# Designing a nanobody against the pyrin domain of interferon-activable protein 208

Our target is the pyrin domain of mouse interferon-activable protein 208: MVNYYKQIVLLSGLEYMNDYNFRALKSLLNHDLKLTKNMQDDYDRIKIADLMEEKFPEDAGLSKLIEVCEDIPELAARVDILRKEMEK

Our binder, a nanobody numbered sequentially along its chain, starts as: EVQLLESGGGLVQPGGSLRLSCAASGFTDIYGVSYWVRQAPGKGPEWVSTIINNDGFTYYADSVKGRFTISRDNSKNTLYLQMNSLRAEDTAVYYCAKRESPSLGERKDYRGQGTLVTVSS

A model of the two together, with the target as the first chain:
């Protein structure tokens, strides 16, 4: 079974971020995902989604994405969309 | 309990520079964010810049990129905003703010009283 929440995290979240905001997101996730410097520099959106699926069970990864995106003001509209996906 | 005290505002000519400081006390969350917001007369608040407490990564609003630099001195628990190449449209009350990390219960925002920056001939 394909992980439904990973698909939302990647396709409705991470893929909508420009590179600038994505870099800020990786910094906000640094502690939770234990990202090394190389991982911060090298991991693309797909790899981050994989790592979030590995670290967070069920819908916890989507919940975490929503929470950290609240610290990126340019993503406010995207946060609203992600919350609607969470309610389903 | 949490206190944020801004300083360094004043009157400056266009093209000039100012350095704002924000002394923090009572805030212990090393994984949250620290940021500056400004509010010009008759306008709503505008986000300026953020530093992520965990690793020191910084990011900026398009309107200030290349001119402003956010930084911190962890030994003094102090946040800074270096403002260069100031313009009349930078005139505003500048607030320093902190937001707790998502892993704490209900997230709290803290904001100081503000410091006025006036850019005028």
């Amino acid at each position: 079974m394909v992980n439904y929440y990973k698909q939302i995290v990647l396709l409705s979240g991470l893929e909508y971020m420009n590179d600038y905001n994505f870099r800020a997101l990786k910094s906000l996730l640094n502690h939770d995902l234990k990202l090394t410097k190389n991982m911060q520099d090298d991991y693309d959106r797909i790899k981050i989604a994989d790592l979030m699926e590995e670290k967070f069970p069920e819908d916890a990864g989507l919940s975490k994405l929503i929470e950290v995106c609240e610290d990126i003001p340019e993503l406010a509209a995207r946060v609203d969309i992600l919350r609607k996906e969470m309610e389903k | 309990e949490v206190q944020l005290l801004e300083s360094g505002g004043g009157l400056v000519q266009p093209g000039g520079s100012l350095r704002l400081s924000c002394a923090a006390s009572g805030f212990t969350d090393i994984y949250g964010v620290s940021y500056w917001v400004r509010q010009a007369p008759g306008k709503g608040p505008e986000w300026v810049s953020t530093i992520i407490n965990n690793d020191g990564f910084t990011y900026y609003a398009d309107s200030v990129k290349g001119r402003f630099t956010i930084s911190r001195d962890n030994s003094k628990n102090t946040l800074y905003l270096q403002m260069n190449s100031l313009r009349a449209e930078d005139t505003a009350v500048y607030y320093c703010a902190k937001r707790e990390s998502p892993s704490l219960g209900e997230r709290k925002d803290y904001r100081g009283q503000g410091t006025l920056v006036t850019v005028s001939s």

Plausible as they may be, all the structures and binding effects here are predictions, not measurements.

## Round 1: aspartate in place of Tyr59

We begin in the binder's CDR2 loop. Tyr59 rests against the target's Tyr20, Ala24 and Ile72 and hydrogen-bonds to the backbone of its Asp71. In predicted binding, the aspartate variant is severely impaired. No reliable docking emerges, probably because a short, charged side chain cannot cover this largely nonpolar patch.

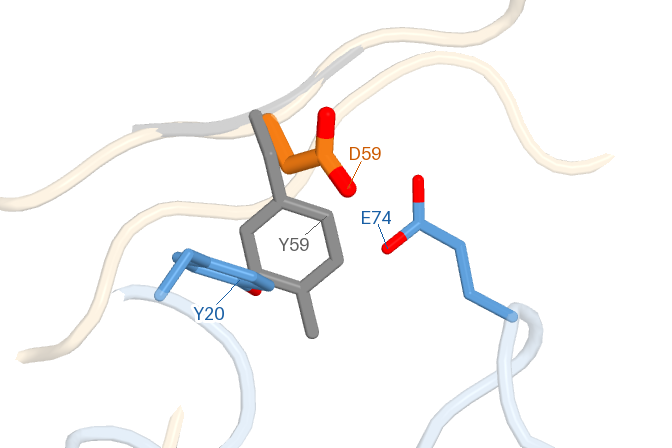
Aspartate (orange) in place of Tyr59 (gray), with target Tyr20 and Glu74 (blue) and the old binder overlaid on the new pose. In every panel, a dashed line is a polar contact in that particular model; a bond that most other predictions lack is treated as absent in the text.

## Round 2: asparagine in place of Val33, leucine in place of Tyr59

Now Tyr59 changes along with CDR1's Val33, which touches target Asp71. This variant shows essentially unchanged predicted binding, so the starting design remains our incumbent, the best so far. Asn33 hydrogen-bonds to target Asp71, while Leu59 keeps target Tyr20 and Ala24 but loses tyrosine's other contacts. Gains and losses may cancel.

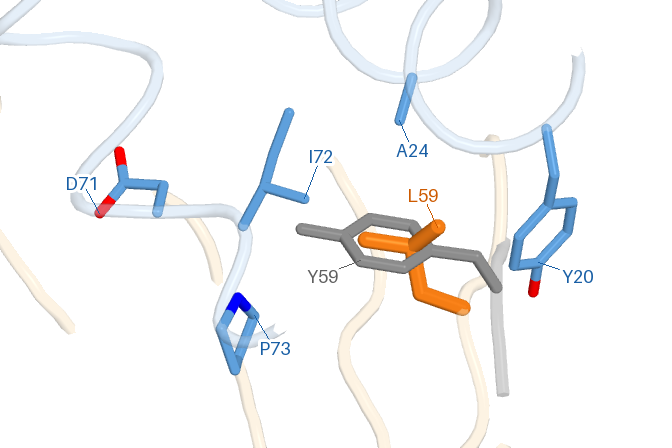
Leucine in place of Tyr59, among target Tyr20, Ala24, Asp71 and Ile72.

## Round 3: arginine in place of Val33, leucine in place of Pro102

The binder's Val33 meets target Asp71, and Pro102, in CDR3, meets target Glu67. We flag this pair as probably far looser than the incumbent. The model cannot place it with confidence. Arginine's charge should suit aspartate, so its bulk or the loss of proline's rigidity may be responsible.

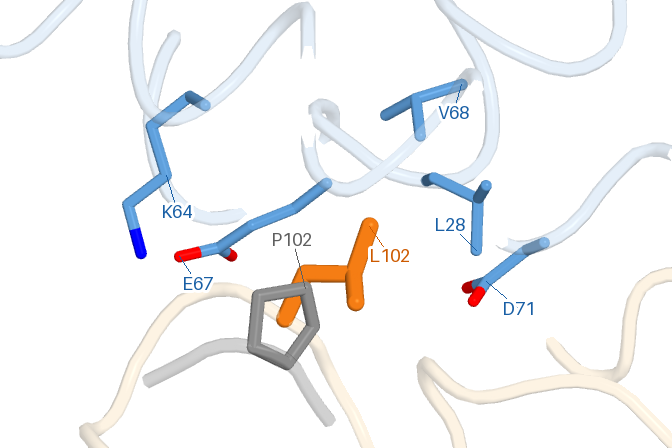
Leucine in place of Pro102, near target Leu28, Lys64, Glu67 and Val68.

## Round 4: glutamate in place of Phe57

Phe57, in CDR2, lies across a target helix at Arg23, Ala24 and Ser27. The glutamate complex is predicted to hold much less tightly than the incumbent's. Its geometry is uncertain, but the ring's broad surface seems to matter more than a possible charge pairing with target Arg23.

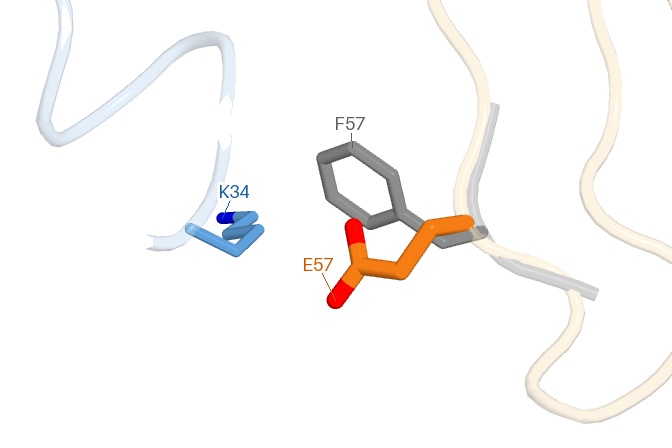
Glutamate in place of Phe57, with target Lys34 and the old binder overlaid on the new pose.

## Round 5: histidine in place of Asn54, methionine in place of Thr58

In CDR2, Asn54 only grazes target Ser27, Asn30 and His31, and Thr58 brushes target Tyr20. Binding-wise, the variant is predicted to be impaired. It has no dependable bound structure, and such light contacts don't explain the loss.

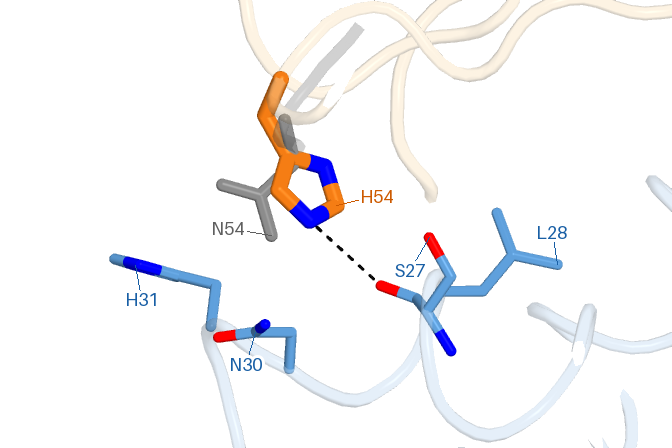
Histidine in place of Asn54, near target Ser27, Leu28, Asn30 and His31.

## Round 6: threonine in place of Ile52

Ile52, also in CDR2, sits against target Ser27 and Leu28. The threonine variant shows far poorer computed binding, with no convincing placement. Threonine keeps the branched shape but is smaller and polar, which suggests that target Leu28 needs a hydrophobic partner.

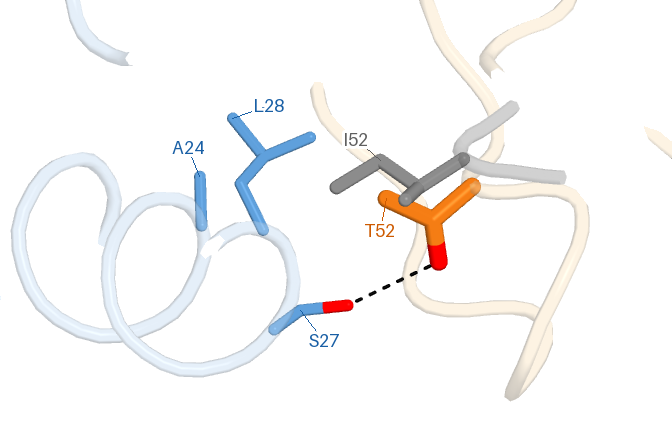
Threonine in place of Ile52, beside target Ala24, Ser27 and Leu28.

## Round 7: asparagine in place of Tyr31, alanine in place of Val33

Over in CDR1, Tyr31 leans on target His31 and Val33 on target Asp71. This pair gets flagged as probably much looser than the incumbent. Where it sits is unclear. Both side chains shrink, so lost packing is plausible, though we cannot divide the blame.

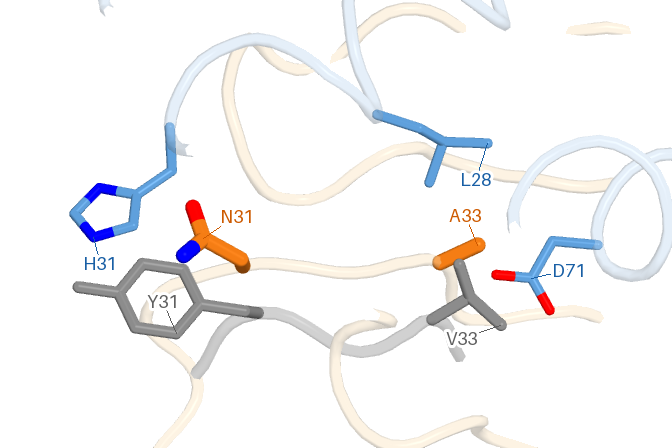
Asparagine in place of Tyr31 and alanine in place of Val33, with target Leu28, His31 and Asp71.

## Round 8: prolines in place of Glu100 and Gly105

Neither of these CDR3 residues touches the target consistently. The new complex is predicted to hold more tightly, and this variant becomes the incumbent.

The prolines make no lasting contact either, but the interface adjusts. Binder Thr50 reaches target Pro73, and binder Phe57 and Thr58 engage target Tyr20, while the binder's Tyr31 and Tyr59 give up some contact. Proline restricts the backbone, so the pair may hold CDR3 in a useful shape.

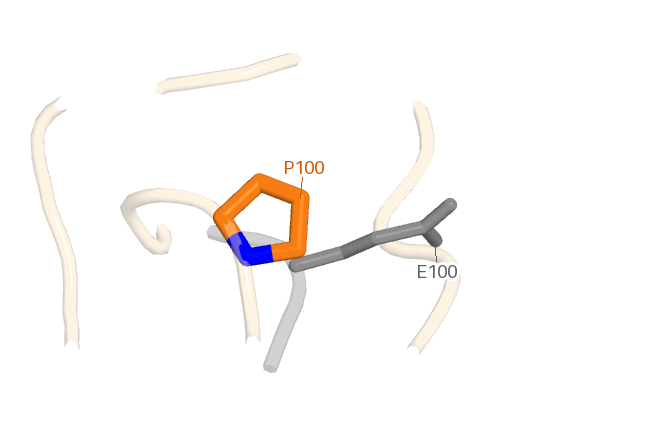
Proline in place of Glu100, with no target residue close enough to draw.

## Round 9: leucines in place of Pro102 and Ser103

In our new incumbent, Pro102 touches target Val68, and its backbone hydrogen-bonds to target Lys64. Its neighbour Ser103 meets target His31 and hydrogen-bonds to target Asp32. In modelled binding, the variant is badly impaired, and its docking is unresolved. Both designs carrying Leu102 fare poorly, hinting that the proline matters, but neither isolates it.

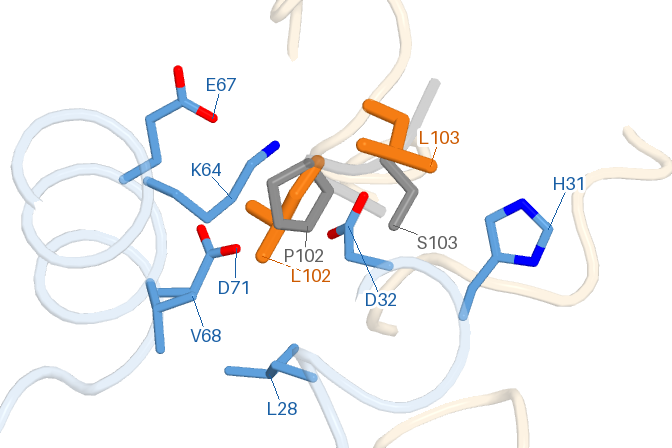
Leucines in place of Pro102 and Ser103, near target His31, Asp32, Lys64 and Val68.

## Round 10: asparagine in place of Tyr31

This mutation now comes alone, with binder Tyr31 no longer in steady contact. The variant shows poorer predicted binding. Asn31 skims target His31, and the binder shifts, losing the contacts that its Thr50, Phe57 and Thr58 gain in round 8. Tyrosine may therefore help orient the binder indirectly.

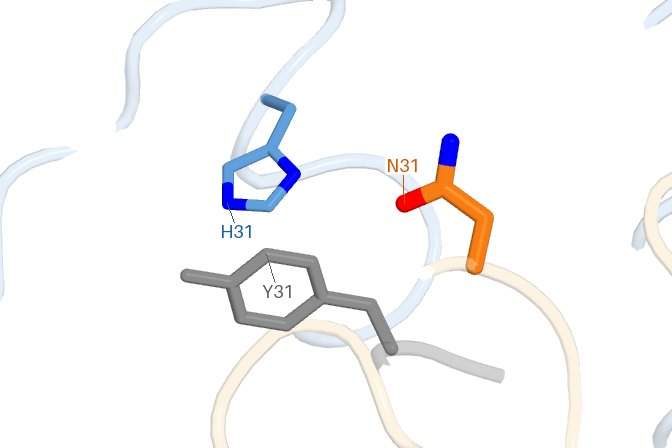
Asparagine in place of Tyr31, beside target His31.

## Round 11: valine in place of Asn54

The incumbent's Asn54 has no regular partner on the target. We flag valine as probably far looser, and no trustworthy arrangement appears. Contacts don't explain this; perhaps the CDR2 turn needs a backbone shape that asparagine adopts more easily.

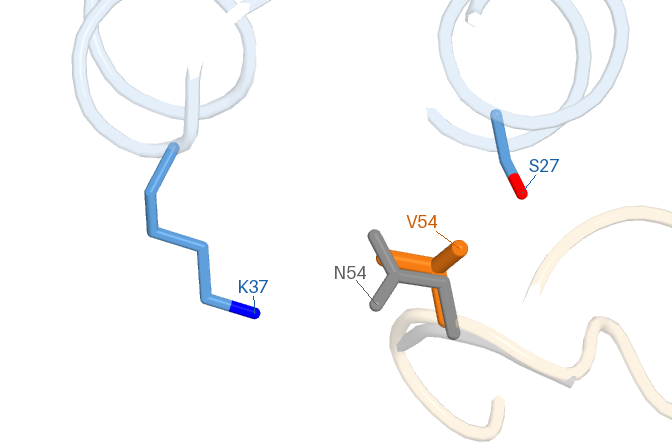
Valine in place of Asn54, with target Ser27 and Lys37 and the old binder overlaid on the new pose.

## Round 12: tryptophan in place of Phe57, glutamine in place of Thr58

Binder Phe57 spans target Tyr20, Arg23, Ala24 and Ser27, and the backbone of binder Thr58 hydrogen-bonds to that Tyr20. This complex is expected to hold less tightly than the incumbent's. Both replacements keep those contacts, and Trp57 adds a hydrogen bond to the backbone of target Tyr20. However, binder Asp55 loses target Ser27, possibly because the added bulk displaces the loop.

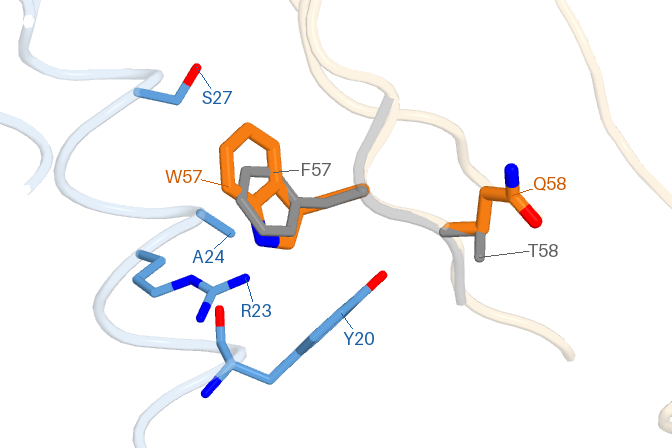
Tryptophan in place of Phe57 and glutamine in place of Thr58, with target Tyr20, Arg23, Ala24 and Ser27.

## Round 13: serine in place of Leu104, asparagine in place of Glu106, threonine in place of Asp109

All three CDR3 residues lack stable target contacts. Binding-wise, the prediction is slightly improved, and we carry the trio forward. The replacements gain no steady partners, and binder Ser103 loses its hydrogen bond to target Asp32. Shedding negative charge may help a loop that faces an acidic surface.

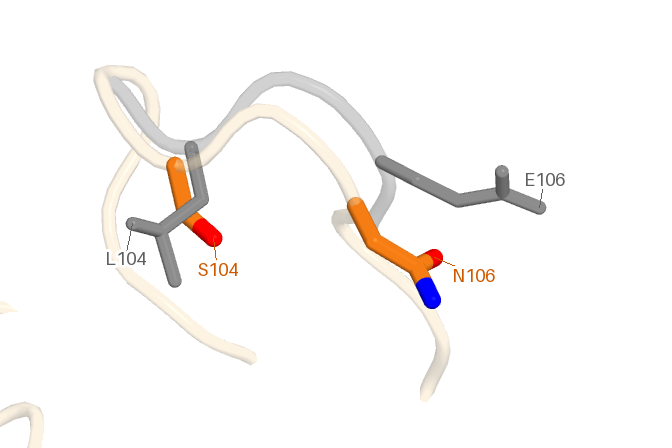
Serine in place of Leu104 and asparagine in place of Glu106, with no target residue in drawing range.

## Round 14: arginine in place of Ser103

Binder Ser103 now simply rests on target His31. The arginine variant shows about the same computed binding, so we keep serine. Arg103 adds a hydrogen bond to target His31 and, through its backbone, another to target Asp32. The cost of ordering a long side chain may offset them.

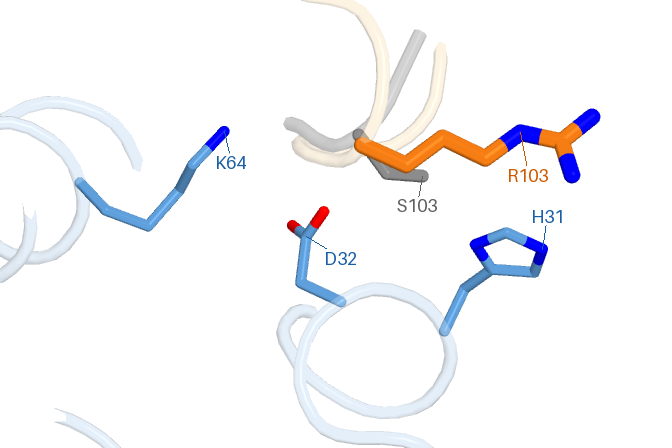
Arginine in place of Ser103, near target His31, Asp32 and Lys64.

## Round 15: isoleucine in place of Asn54, glycine in place of Pro105

Binder Asn54 lightly brushes target Ser27 and Asn30, while binder Pro105 has no persistent contact. This pair is flagged as probably much looser than the incumbent, with no clear binding geometry. Isoleucine may strain the turn, as we suspect valine does, and glycine may also slacken CDR3.

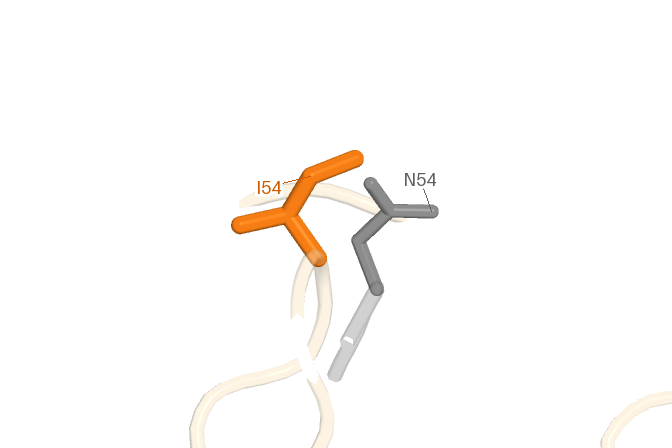
Isoleucine in place of Asn54, with the old binder overlaid on the new pose and no target residue nearby.

## Round 16: valine in place of Gly32, tryptophan in place of Thr50, tyrosine in place of Arg107

Here every CDR changes. Gly32 grazes target Leu28, Thr50 touches target Pro73, and Arg107 forms salt bridges with target Glu67 and Asp71. The complex is predicted to hold far less tightly than the incumbent's, and its structure is doubtful. Crowding, lost charge pairing or both could account for that.

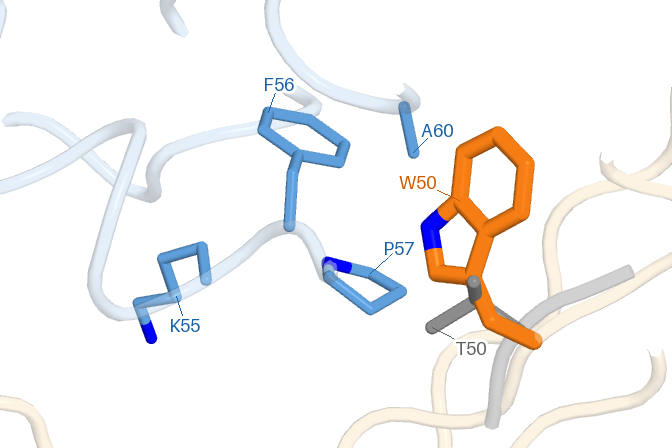
Tryptophan in place of Thr50, with target Lys55, Phe56, Pro57 and Ala60 and the old binder overlaid on the new pose.

## Round 17: proline in place of Lys108

Lys108, late in CDR3, makes no sustained contact with the target. In predicted binding, the proline variant is improved, and it becomes the incumbent. No contacts change to explain why. Proline may steady the backbone beside binder Arg107 and its salt bridges.

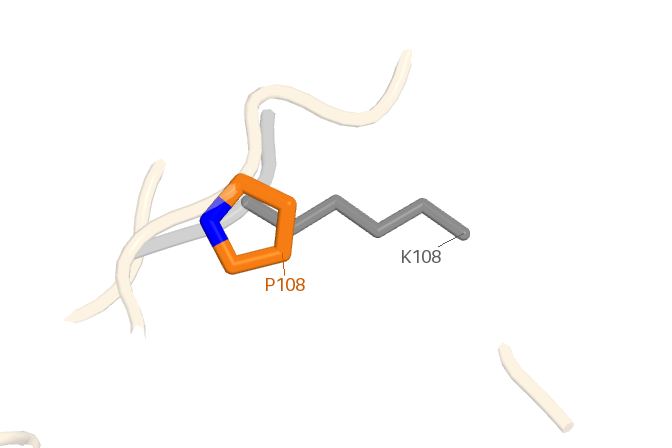
Proline in place of Lys108, with no target residue near enough to show.

## Round 18: tyrosine in place of Phe57

Binder Phe57 still covers target Tyr20, Arg23, Ala24 and Ser27. The tyrosine variant shows roughly unchanged modelled binding, so phenylalanine stays. Tyr57 covers the same residues, suggesting that the ring does the work and the hydroxyl is merely tolerated.

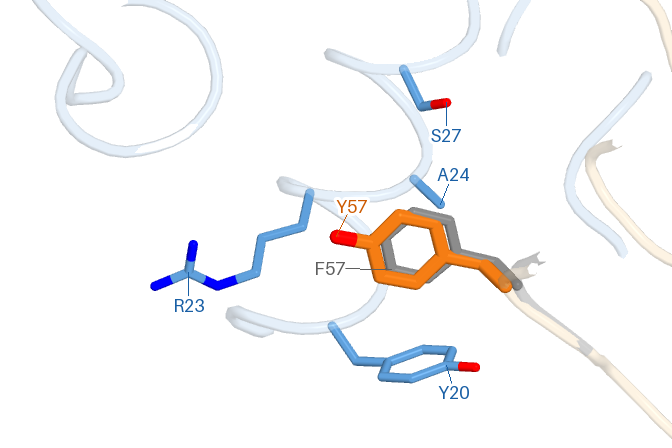
Tyrosine in place of Phe57, against target Tyr20, Arg23, Ala24 and Ser27.

## Round 19: isoleucine in place of Thr58, tryptophan in place of Tyr59, tyrosine in place of Arg99

The backbone of binder Thr58 hydrogen-bonds to target Tyr20. Binder Tyr59 touches target Tyr20, Ile72, Pro73 and Glu74 and hydrogen-bonds to target Asn21, while CDR3's Arg99 forms a salt bridge with target Asp71. We flag this trio as probably looser than the incumbent.

Ile58 and Trp59 preserve their predecessors' contacts, but Tyr99 only rests against target Asp71, and binder Pro102 loses its hold. The missing salt bridge is a reasonable suspect, though it is not tested alone.

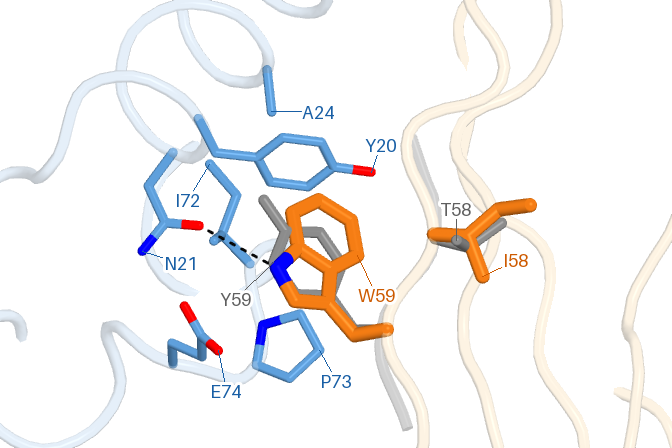
Tryptophan in place of Tyr59 and isoleucine in place of Thr58, near target Tyr20, Asn21, Ile72 and Pro73.

## The final design and what this target wants

Our best design is the one from round 17, predicted to bind far better than the start: EVQLLESGGGLVQPGGSLRLSCAASGFTDIYGVSYWVRQAPGKGPEWVSTIINNDGFTYYADSVKGRFTISRDNSKNTLYLQMNSLRAEDTAVYYCAKRPSPSSPNRPTYRGQGTLVTVSS

It carries Pro100, Ser104, Pro105, Asn106, Pro108 and Thr109, all in CDR3 and none in steady contact with the target.

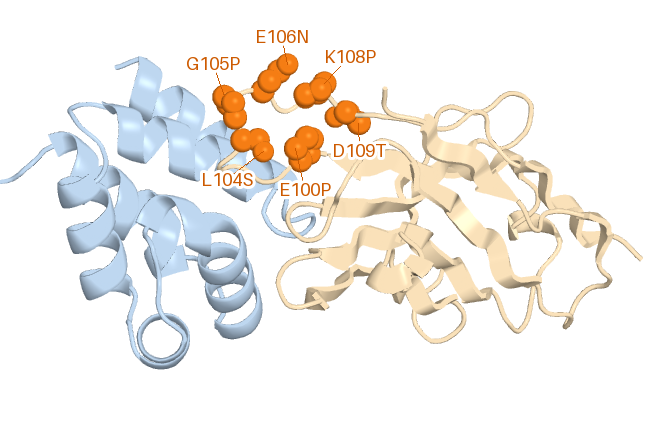
The final complex, with the target pale blue, the binder pale orange and the side chains that differ from the start as orange spheres.

So what do the predictions favor? In CDR2, they favor hydrophobic Ile52 against target Leu28, phenylalanine or tyrosine at 57 along the target helix from Tyr20 to Ser27, and Tyr59 between target Tyr20 and Ile72, where leucine may also serve. The binder's small, polar Asn54 and Asp55 supply hydrogen bonds to target Ser27.

In CDR3, they favor keeping Arg99 and Arg107 against the target's acidic patch at Glu67 and Asp71, and Pro102 against its Leu28 and Val68. Around this core, binder Tyr31 meets target His31, compact Val33 meets target Asp71, and the binder's Trp47 and Thr50 meet target Pro73.

They argue against acidic residues at binder positions 57 and 59, threonine at 52, asparagine at 31 and branched hydrophobic residues at 54. Extra hydrogen bonds alone promise little. The predicted gains come from keeping the contact residues and tuning the loop behind them, most plausibly by stiffening it with prolines.